# Tuning a minibinder against bacterial CutA, mutant by mutant

The target is CutA, a bacterial divalent-cation tolerance protein: MEVKASVALVLTTISTEEHAETLARQLLEERLIACSTIIGAAASHYWWGGTITSETEAVLLLKTRGDMVEQLRQRIVELHPYNVPEIIVLEPAAVSDAYAAWVGESTKPSQY

The starting design is a 79-residue helical minibinder: GMREALEEFRRLLAKLKVYVRDLDDRENYKRFQDAFFDVKILLARNKVPGRSDYTTIEENFLWVEQMDEVEEEIEERAR

A model of the two together, with the target as the first chain:
């Protein structure tokens, strides 16, 4: 397994699985990601309005090229319904060669 | 146009988030986020929103406008 800086995992959360699917599909159509994995029924706990609030959310795990990350981040900010969306970039320590190649083939920078 | 409406939605959502500390309004805030997202996706796909999308946007603007007036009245009475 070759260690590749060329693959990144981007984590974001959104209110429903339906919205996660919609956002992921749009990002796939724009070639900004190679793959999305959606984990539904995630429990989130956070402060809102002076109380600890519990919500069910969906987690999106987006896979793309490392050099696409900034363009992807900007697009998520534009499309995401939250004013301050959770966007966390993770660089894997290692990625299998075949998967990294596939990610590269599946993504292109948006030019026009 | 619709782009201007989306910018106004974004500004109003940011303002409302500051005031939405009451659990009663939290579901309306989420409804606005859903409408905001739906229209942004339609525009990203170069699609024209339909009548139901337009009605949802108009209803959300009216609700936000009412909340803005209520918050101004509360601030005036606190003076």
């Amino acid at each position: 397994m070759e260690v590749k800086a060329s693959v990144a995992l981007v984590l974001t959360t959104i209110s429903t699985e339906e919205h996660a699917e919609t956002l992921a599909r749009q990002l796939l159509e724009e070639r900004l990601i190679a793959c999305s994995t959606i984990i539904g029924a995630a429990a989130s706990h956070y402060w809102w309005g002076g109380t600890i609030t519990s919500e069910t959310e969906a987690v999106l795990l987006l896979k793309t090229r490392g050099d696409m990350v900034e363009q992807l981040r900007q697009r998520i900010v534009e499309l995401h319904p939250y004013n301050v969306p959770e966007i966390i970039v993770l660089e894997p320590a290692a990625v299998s060669d075949a998967y990294a190649a596939w990610v590269g083939e599946s993504t292109k920078p948006s030019q026009y | 146009g619709m782009r201007e409406a989306l910018e106004e939605f974004r500004r109003l959502l940011a303002k409302l988030k500051v005031y939405v500390r009451d659990l009663d309004d939290r579901e309306n805030y989420k409804r606005f986020q859903d409408a905001f997202f739906d229209v942004k996706i339609l525009l990203a796909r170069n699609k024209v929103p339909g009548r139901s999308d337009y009605t949802t946007i108009e209803e959300n603007f009216l609700w936000v406008e009412q909340m803005d007036e209520v918050e101004e009245e509360i601030e005036e009475r606190a003076r």

The site on CutA includes a helix bearing His19, Thr22, Leu23 and Gln26, a second helix bearing Val77, Glu78 and Leu79, and the following loop from His80 to Val84. The strand residues Ile14 and Glu55 also belong to it.

All structures and binding outcomes here come from computer prediction, not from experiments. Each mutant is built on the best design so far, called the baseline, and compared with it. The first baseline is the starting design, which cannot be placed on CutA with confidence.

## 1. Positions 26, 37, 41 and 45

The first mutant has tryptophan in place of Arg26, tyrosine in place of both Phe37 and Ile41, and glutamine in place of Arg45. The set is expected to hurt binding. All four lie in the binder's second helix, where they add aromatic bulk and remove positive charge. Neither version docks reliably, so no contact explains the decline.

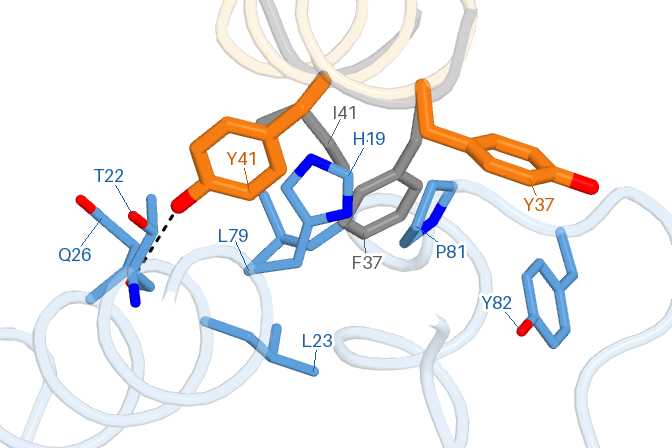
Tyrosine at binder positions 37 and 41 near target His19, Thr22, Gln26 and Pro81, with the old binder overlaid on the new pose, old side chains gray, new ones orange and target residues blue. The close-ups each come from a single predicted structure, whose polar contacts are dashed; the text goes by what most predictions agree on, which may be fewer bonds.

## 2. Positions 20 and 41

Tryptophan in place of Val20, in the first helix, comes with tyrosine in place of Ile41. This pair is also expected to hurt. Two compact hydrophobic side chains become large rings, but the placement stays uncertain and the cost cannot be assigned to either.

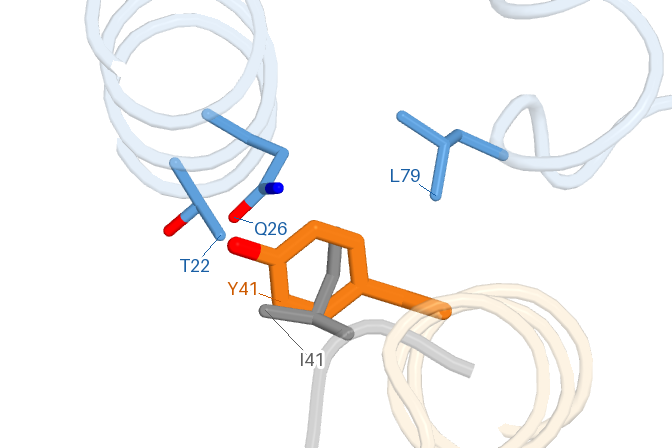
Tyrosine in place of binder Ile41, beside target Thr22, Gln26 and Leu79.

## 3. Positions 33 and 37

With tyrosine in place of Gln33 and methionine in place of Phe37, the expected effect is harmful. The second helix gains a ring at one position and loses one a turn later, without settling on the target.

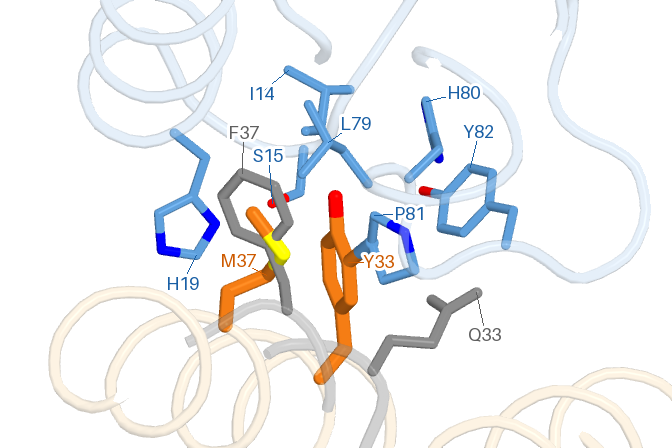
Binder Tyr33 and Met37 near target Ile14, His19, Pro81 and Tyr82.

## 4. Position 26

Glutamine in place of Arg26 is expected to hurt on its own. The side chain stays polar but loses its charge. That charge may matter, though there is no dependable pose to show a partner for it.

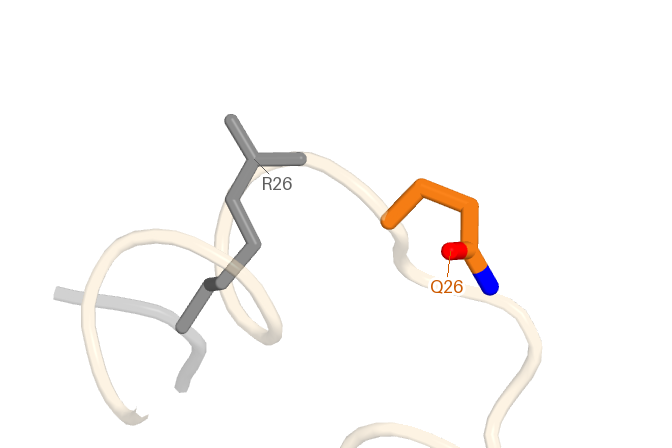
Glutamine in place of binder Arg26, with the old binder overlaid on the new pose and no target residue close enough to draw.

## 5. Position 37

Putting isoleucine in place of Phe37 is expected to hurt. The position remains hydrophobic but trades a flat ring for a smaller, branched group. The binding mode is still unresolved.

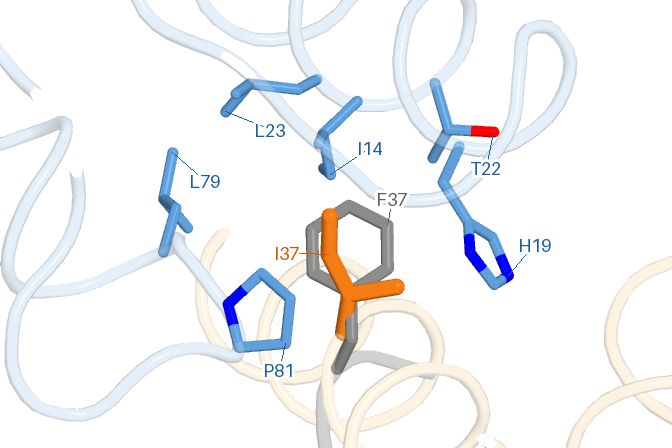
Isoleucine in place of binder Phe37, near target Ile14, His19, Thr22, Leu23, Leu79 and Pro81.

## 6. Positions 10, 14, 30 and 37

This mutant has glycine in place of Arg10 and valine in place of Ala14 in the first helix, plus leucine in place of Lys30 and methionine in place of Phe37 in the second. Together they are expected to hurt. Glycine and valine generally suit helices less well than the residues they replace, but without a trustworthy pose the cause is open.

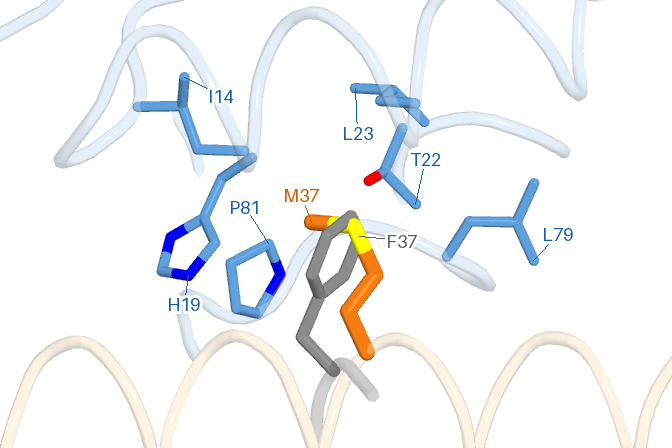
Methionine in place of binder Phe37, near target Ile14, His19, Thr22, Leu23, Leu79 and Pro81.

## 7. Position 37

Valine in place of Phe37 is expected to hurt, and docking remains uncertain. Every mutant lacking this phenylalanine has fallen short, although only isoleucine and valine are tested alone. A reasonable inference is that a small hydrophobic group cannot stand in for the ring.

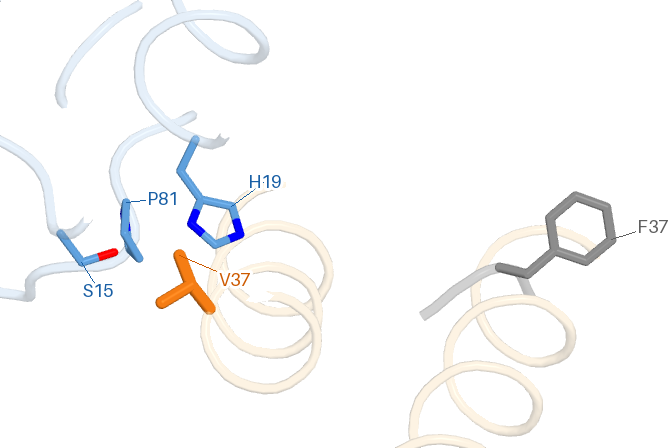
Valine in place of binder Phe37 near target Ser15, His19 and Pro81, with the old binder overlaid on the new pose.

## 8. Positions 36 and 40

Alanine in place of Phe36 and isoleucine in place of Lys40, both in the second helix, are expected to help. The binder now takes a defined position, with Ile40 resting against target Leu79, a natural hydrophobic pairing. Ala36 has no persistent contact with CutA. This comparison cannot separate the two mutations, and both enter the baseline.

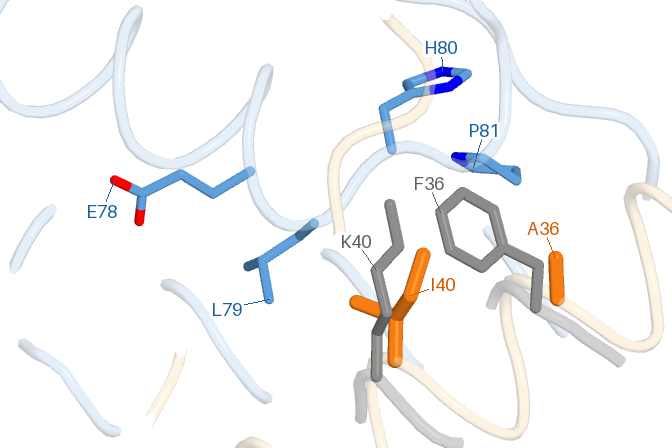
Binder Ala36 and Ile40, with target Glu78, Leu79, His80 and Pro81.

## 9. Position 40

Lysine in place of Ile40 restores the original residue and is expected to help further. Lysine still lies against target Leu79 and adds a hydrogen bond to the backbone of target His80. Its hydrocarbon stem and amino tip seem well suited to the end of a helix, where backbone carbonyls are exposed. Elsewhere, binder Ala44 meets target Gln26, while binder Asp34 loses a hydrogen bond to target Ser15.

This new baseline differs from the start only by Ala36, which isolates that mutation as beneficial. Its effect is presumably indirect, perhaps a change in how the helix sits once the bulky ring is gone.

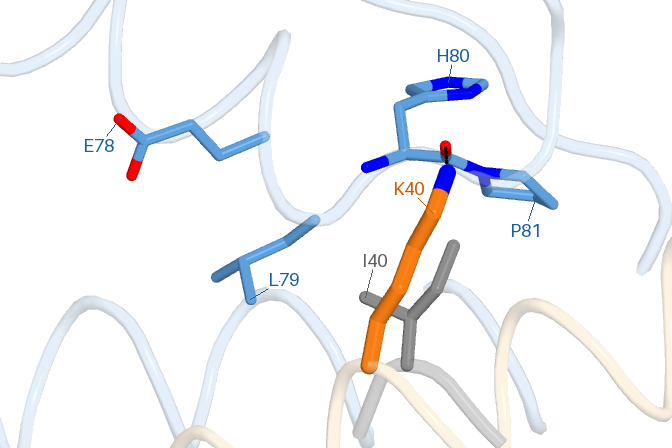
Lysine in place of binder Ile40, beside target Glu78, Leu79, His80 and Pro81.

## 10. Positions 34 and 40

Asparagine in place of Asp34, together with tyrosine in place of Lys40, is expected to hurt badly. The binder no longer docks convincingly. Asp34 only grazes target His19 in the baseline, whereas Lys40 both packs and hydrogen-bonds. Losing the lysine is thus the likelier cause, though the mutations are not tested separately.

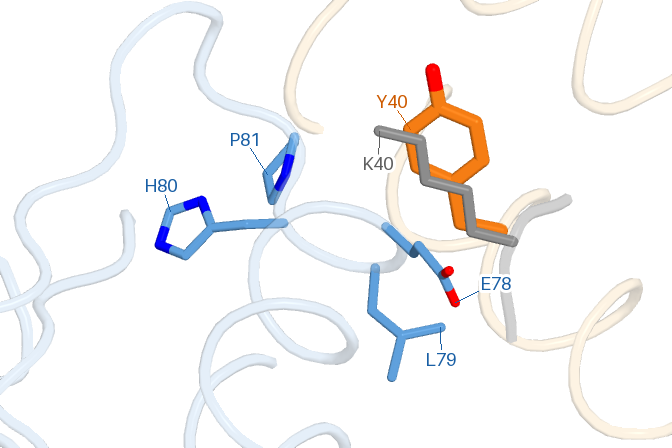
Tyrosine in place of binder Lys40, near target Glu78, Leu79, His80 and Pro81.

## 11. Position 35

Valine in place of Ala35 is expected to make essentially no difference. Neither side chain at this second-helix position keeps contact with the target, which fits the neutral result. The baseline retains alanine.

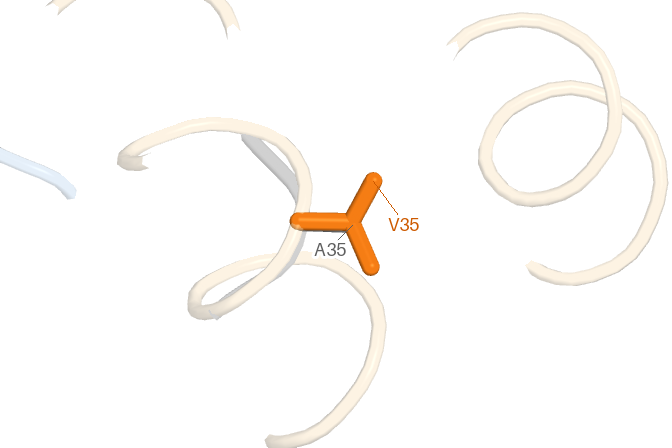
Valine in place of binder Ala35, with no target residue close enough to draw.

## 12. Position 53

In the loop after the second helix, threonine in place of Asp53 is expected to help. Aspartate brushes target Val77, His80 and Tyr82, while threonine lightly touches Val77 and Glu78. Such faint contacts explain little, but removing a negative charge near Glu78 and offering a methyl group to Val77 could both contribute. Thr53 is carried forward.

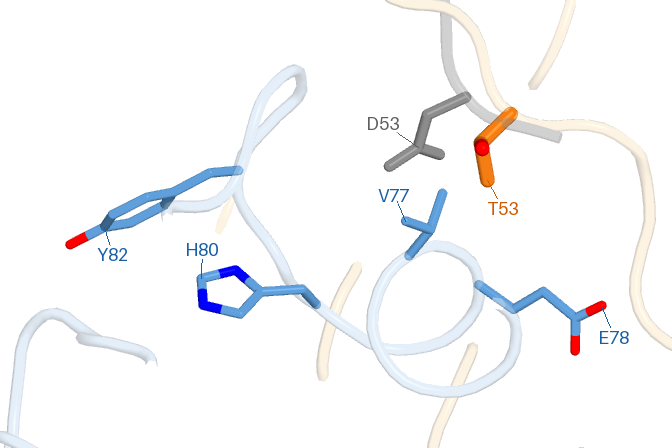
Threonine in place of binder Asp53, with target Val77, Glu78, His80 and Tyr82.

## 13. Position 57

A large expected loss follows from asparagine in place of Ile57, in the third helix. Isoleucine makes only glancing contact with target Asn83, and asparagine keeps none. The backbone of binder Thr56 also loses its hydrogen bond to Asn83. Ile57 may therefore hurt when made polar because its hydrophobic side chain holds the neighboring loop in position.

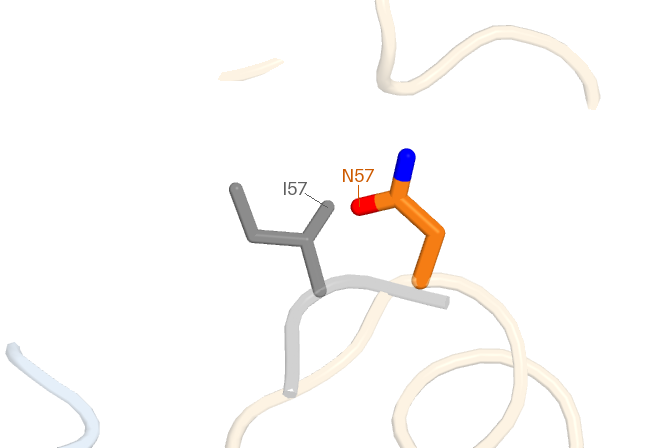
Asparagine in place of binder Ile57, with the old binder overlaid on the new pose and no target residue close enough to draw.

## 14. Positions 41, 44, 53 and 54

The second helix receives leucine in place of Ile41 and glutamate in place of Ala44, and the loop receives proline in place of Thr53 and aspartate in place of Tyr54. The combination is expected to hurt severely, and the defined pose disappears.

In the baseline, Ile41 sits against target Thr22, Ala44 sits against Gln26, Thr53 skims Val77 and Glu78, and the backbone of Tyr54 hydrogen-bonds to Asn83. Added acids could be repelled by the target's glutamates, and proline could distort the loop, but no single mutation can be blamed.

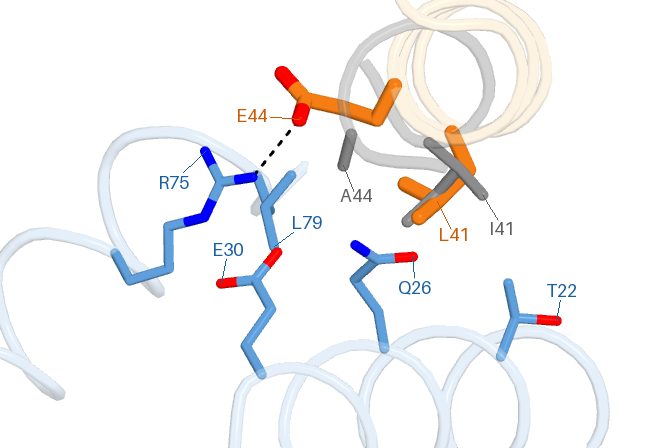
Binder Leu41 and Glu44 near target Thr22, Gln26, Glu30, Arg75 and Leu79.

## 15. Positions 50 and 55

Two loop mutations, isoleucine in place of Gly50 and serine in place of Thr55, are expected to help. Glycine has no lasting target contact, but isoleucine reaches target Glu78 and Leu79. Binder Lys40 also gains packing against Glu78 and a hydrogen bond to its backbone. Serine, like threonine, just touches target Asn83 and Val84. The added hydrophobic surface at position 50 is the more plausible explanation, though it is not isolated. Both mutations join the baseline.

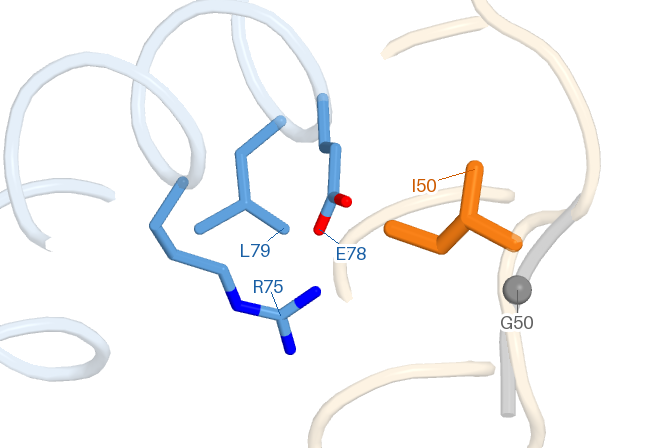
Isoleucine in place of binder Gly50, beside target Arg75, Glu78 and Leu79.

## 16. Positions 7, 18, 29 and 56

Here the binder has alanine in place of Glu7 and isoleucine in place of Val18 in the first helix, lysine in place of Tyr29 in the second, and serine in place of Thr56 in the loop. The four together are expected to help.

Positions 7 and 18 have no regular target contact before or after. Lys29 gives up tyrosine's faint contacts with target Trp48 and Asn83, Ser56 keeps a light touch on Asn83, and binder Ile50 stops packing against target Leu79. These contacts do not account for the gain. All four mutations are kept.

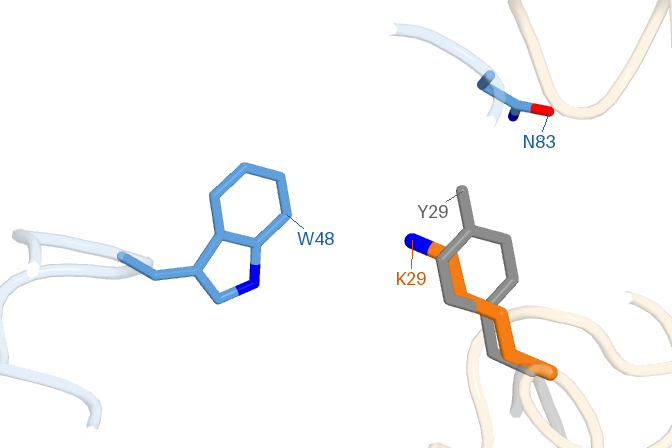
Lysine in place of binder Tyr29, with target Trp48 and Asn83.

## 17. Position 68

Glutamate in place of Asp68, in the third helix, is expected to hurt greatly. The charge is unchanged and neither residue keeps contact with CutA, yet the interface shifts. Binder Phe37 gains contact with target Leu79, but Ile50 leaves target Glu78, and Tyr54 loses both its packing and its hydrogen bond at target Pro81. The longer side chain may disturb the binder's own fold, although the contacts do not show how. Asp68 stays.

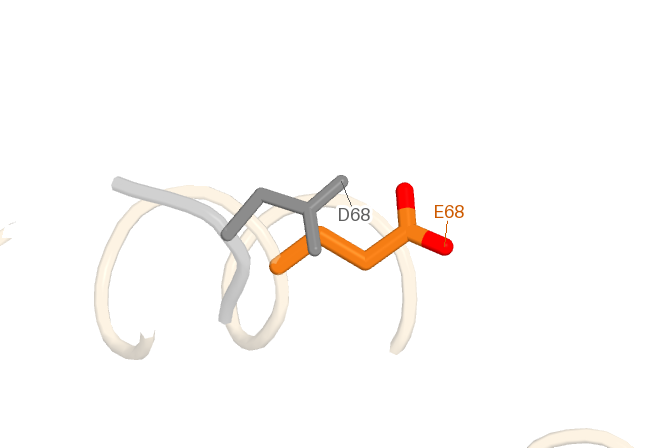
Glutamate in place of binder Asp68, with no target residue close enough to draw.

## The resulting design

The best design overall is mutant 16: GMREALAEFRRLLAKLKIYVRDLDDRENKKRFQDAAFDVKILLARNKVPIRSTYSSIEENFLWVEQMDEVEEEIEERAR

Relative to the start, it carries Ala7, Ile18, Lys29, Ala36, Ile50, Thr53, Ser55 and Ser56. It is predicted to bind far better, with a confidently modelled interface.

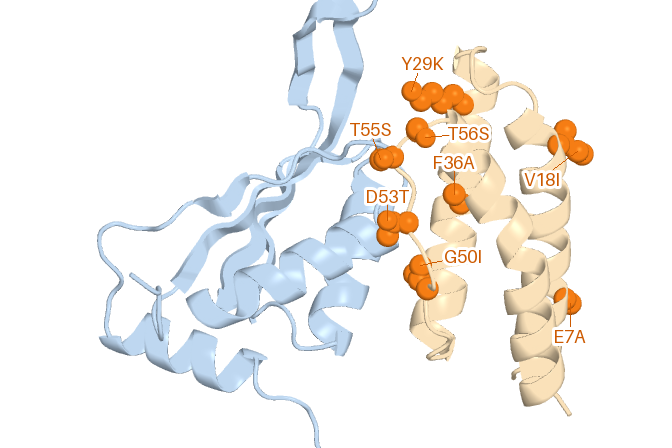
The whole final complex, with the target pale blue, the binder pale orange and side chains that differ from the start as orange spheres.

## What this target wants from a binder

The predictions favor a second helix centered on an aromatic ring, with binder Phe37 nestled among target Ile14, His19, Thr22, Leu23 and Pro81. Lysine is preferred at position 40, where it lies along target Glu78 and Leu79 and hydrogen-bonds to the backbone of Glu78 and His80. Compact hydrophobic residues continue the face, with Ile41 against target Thr22 and Gln26 and Ala44 against Gln26. Toward the other end, binder Gln33 rests on target Pro81 and Tyr82, and Arg26 forms a salt bridge with target Glu55, which may explain why glutamine does worse at 26.

The binder's loop supplies the other modelled contact surface, using uncharged side chains. Ile50 meets target Glu78, and Thr53 meets Val77 and Glu78. Tyr54 packs against Pro81 and Asn83 and hydrogen-bonds to the Pro81 backbone. From the third helix, the amide of Asn60 hydrogen-bonds to target Asn83.

The predictions argue against phenylalanine at 36, smaller aliphatic residues at 37, giving up Lys40, aspartate at 53, asparagine at 57 and glutamate at 68. Positions 36, 57 and 68 make little or no contact with CutA, so the residues that may support the binding face deserve as much care as those that form it.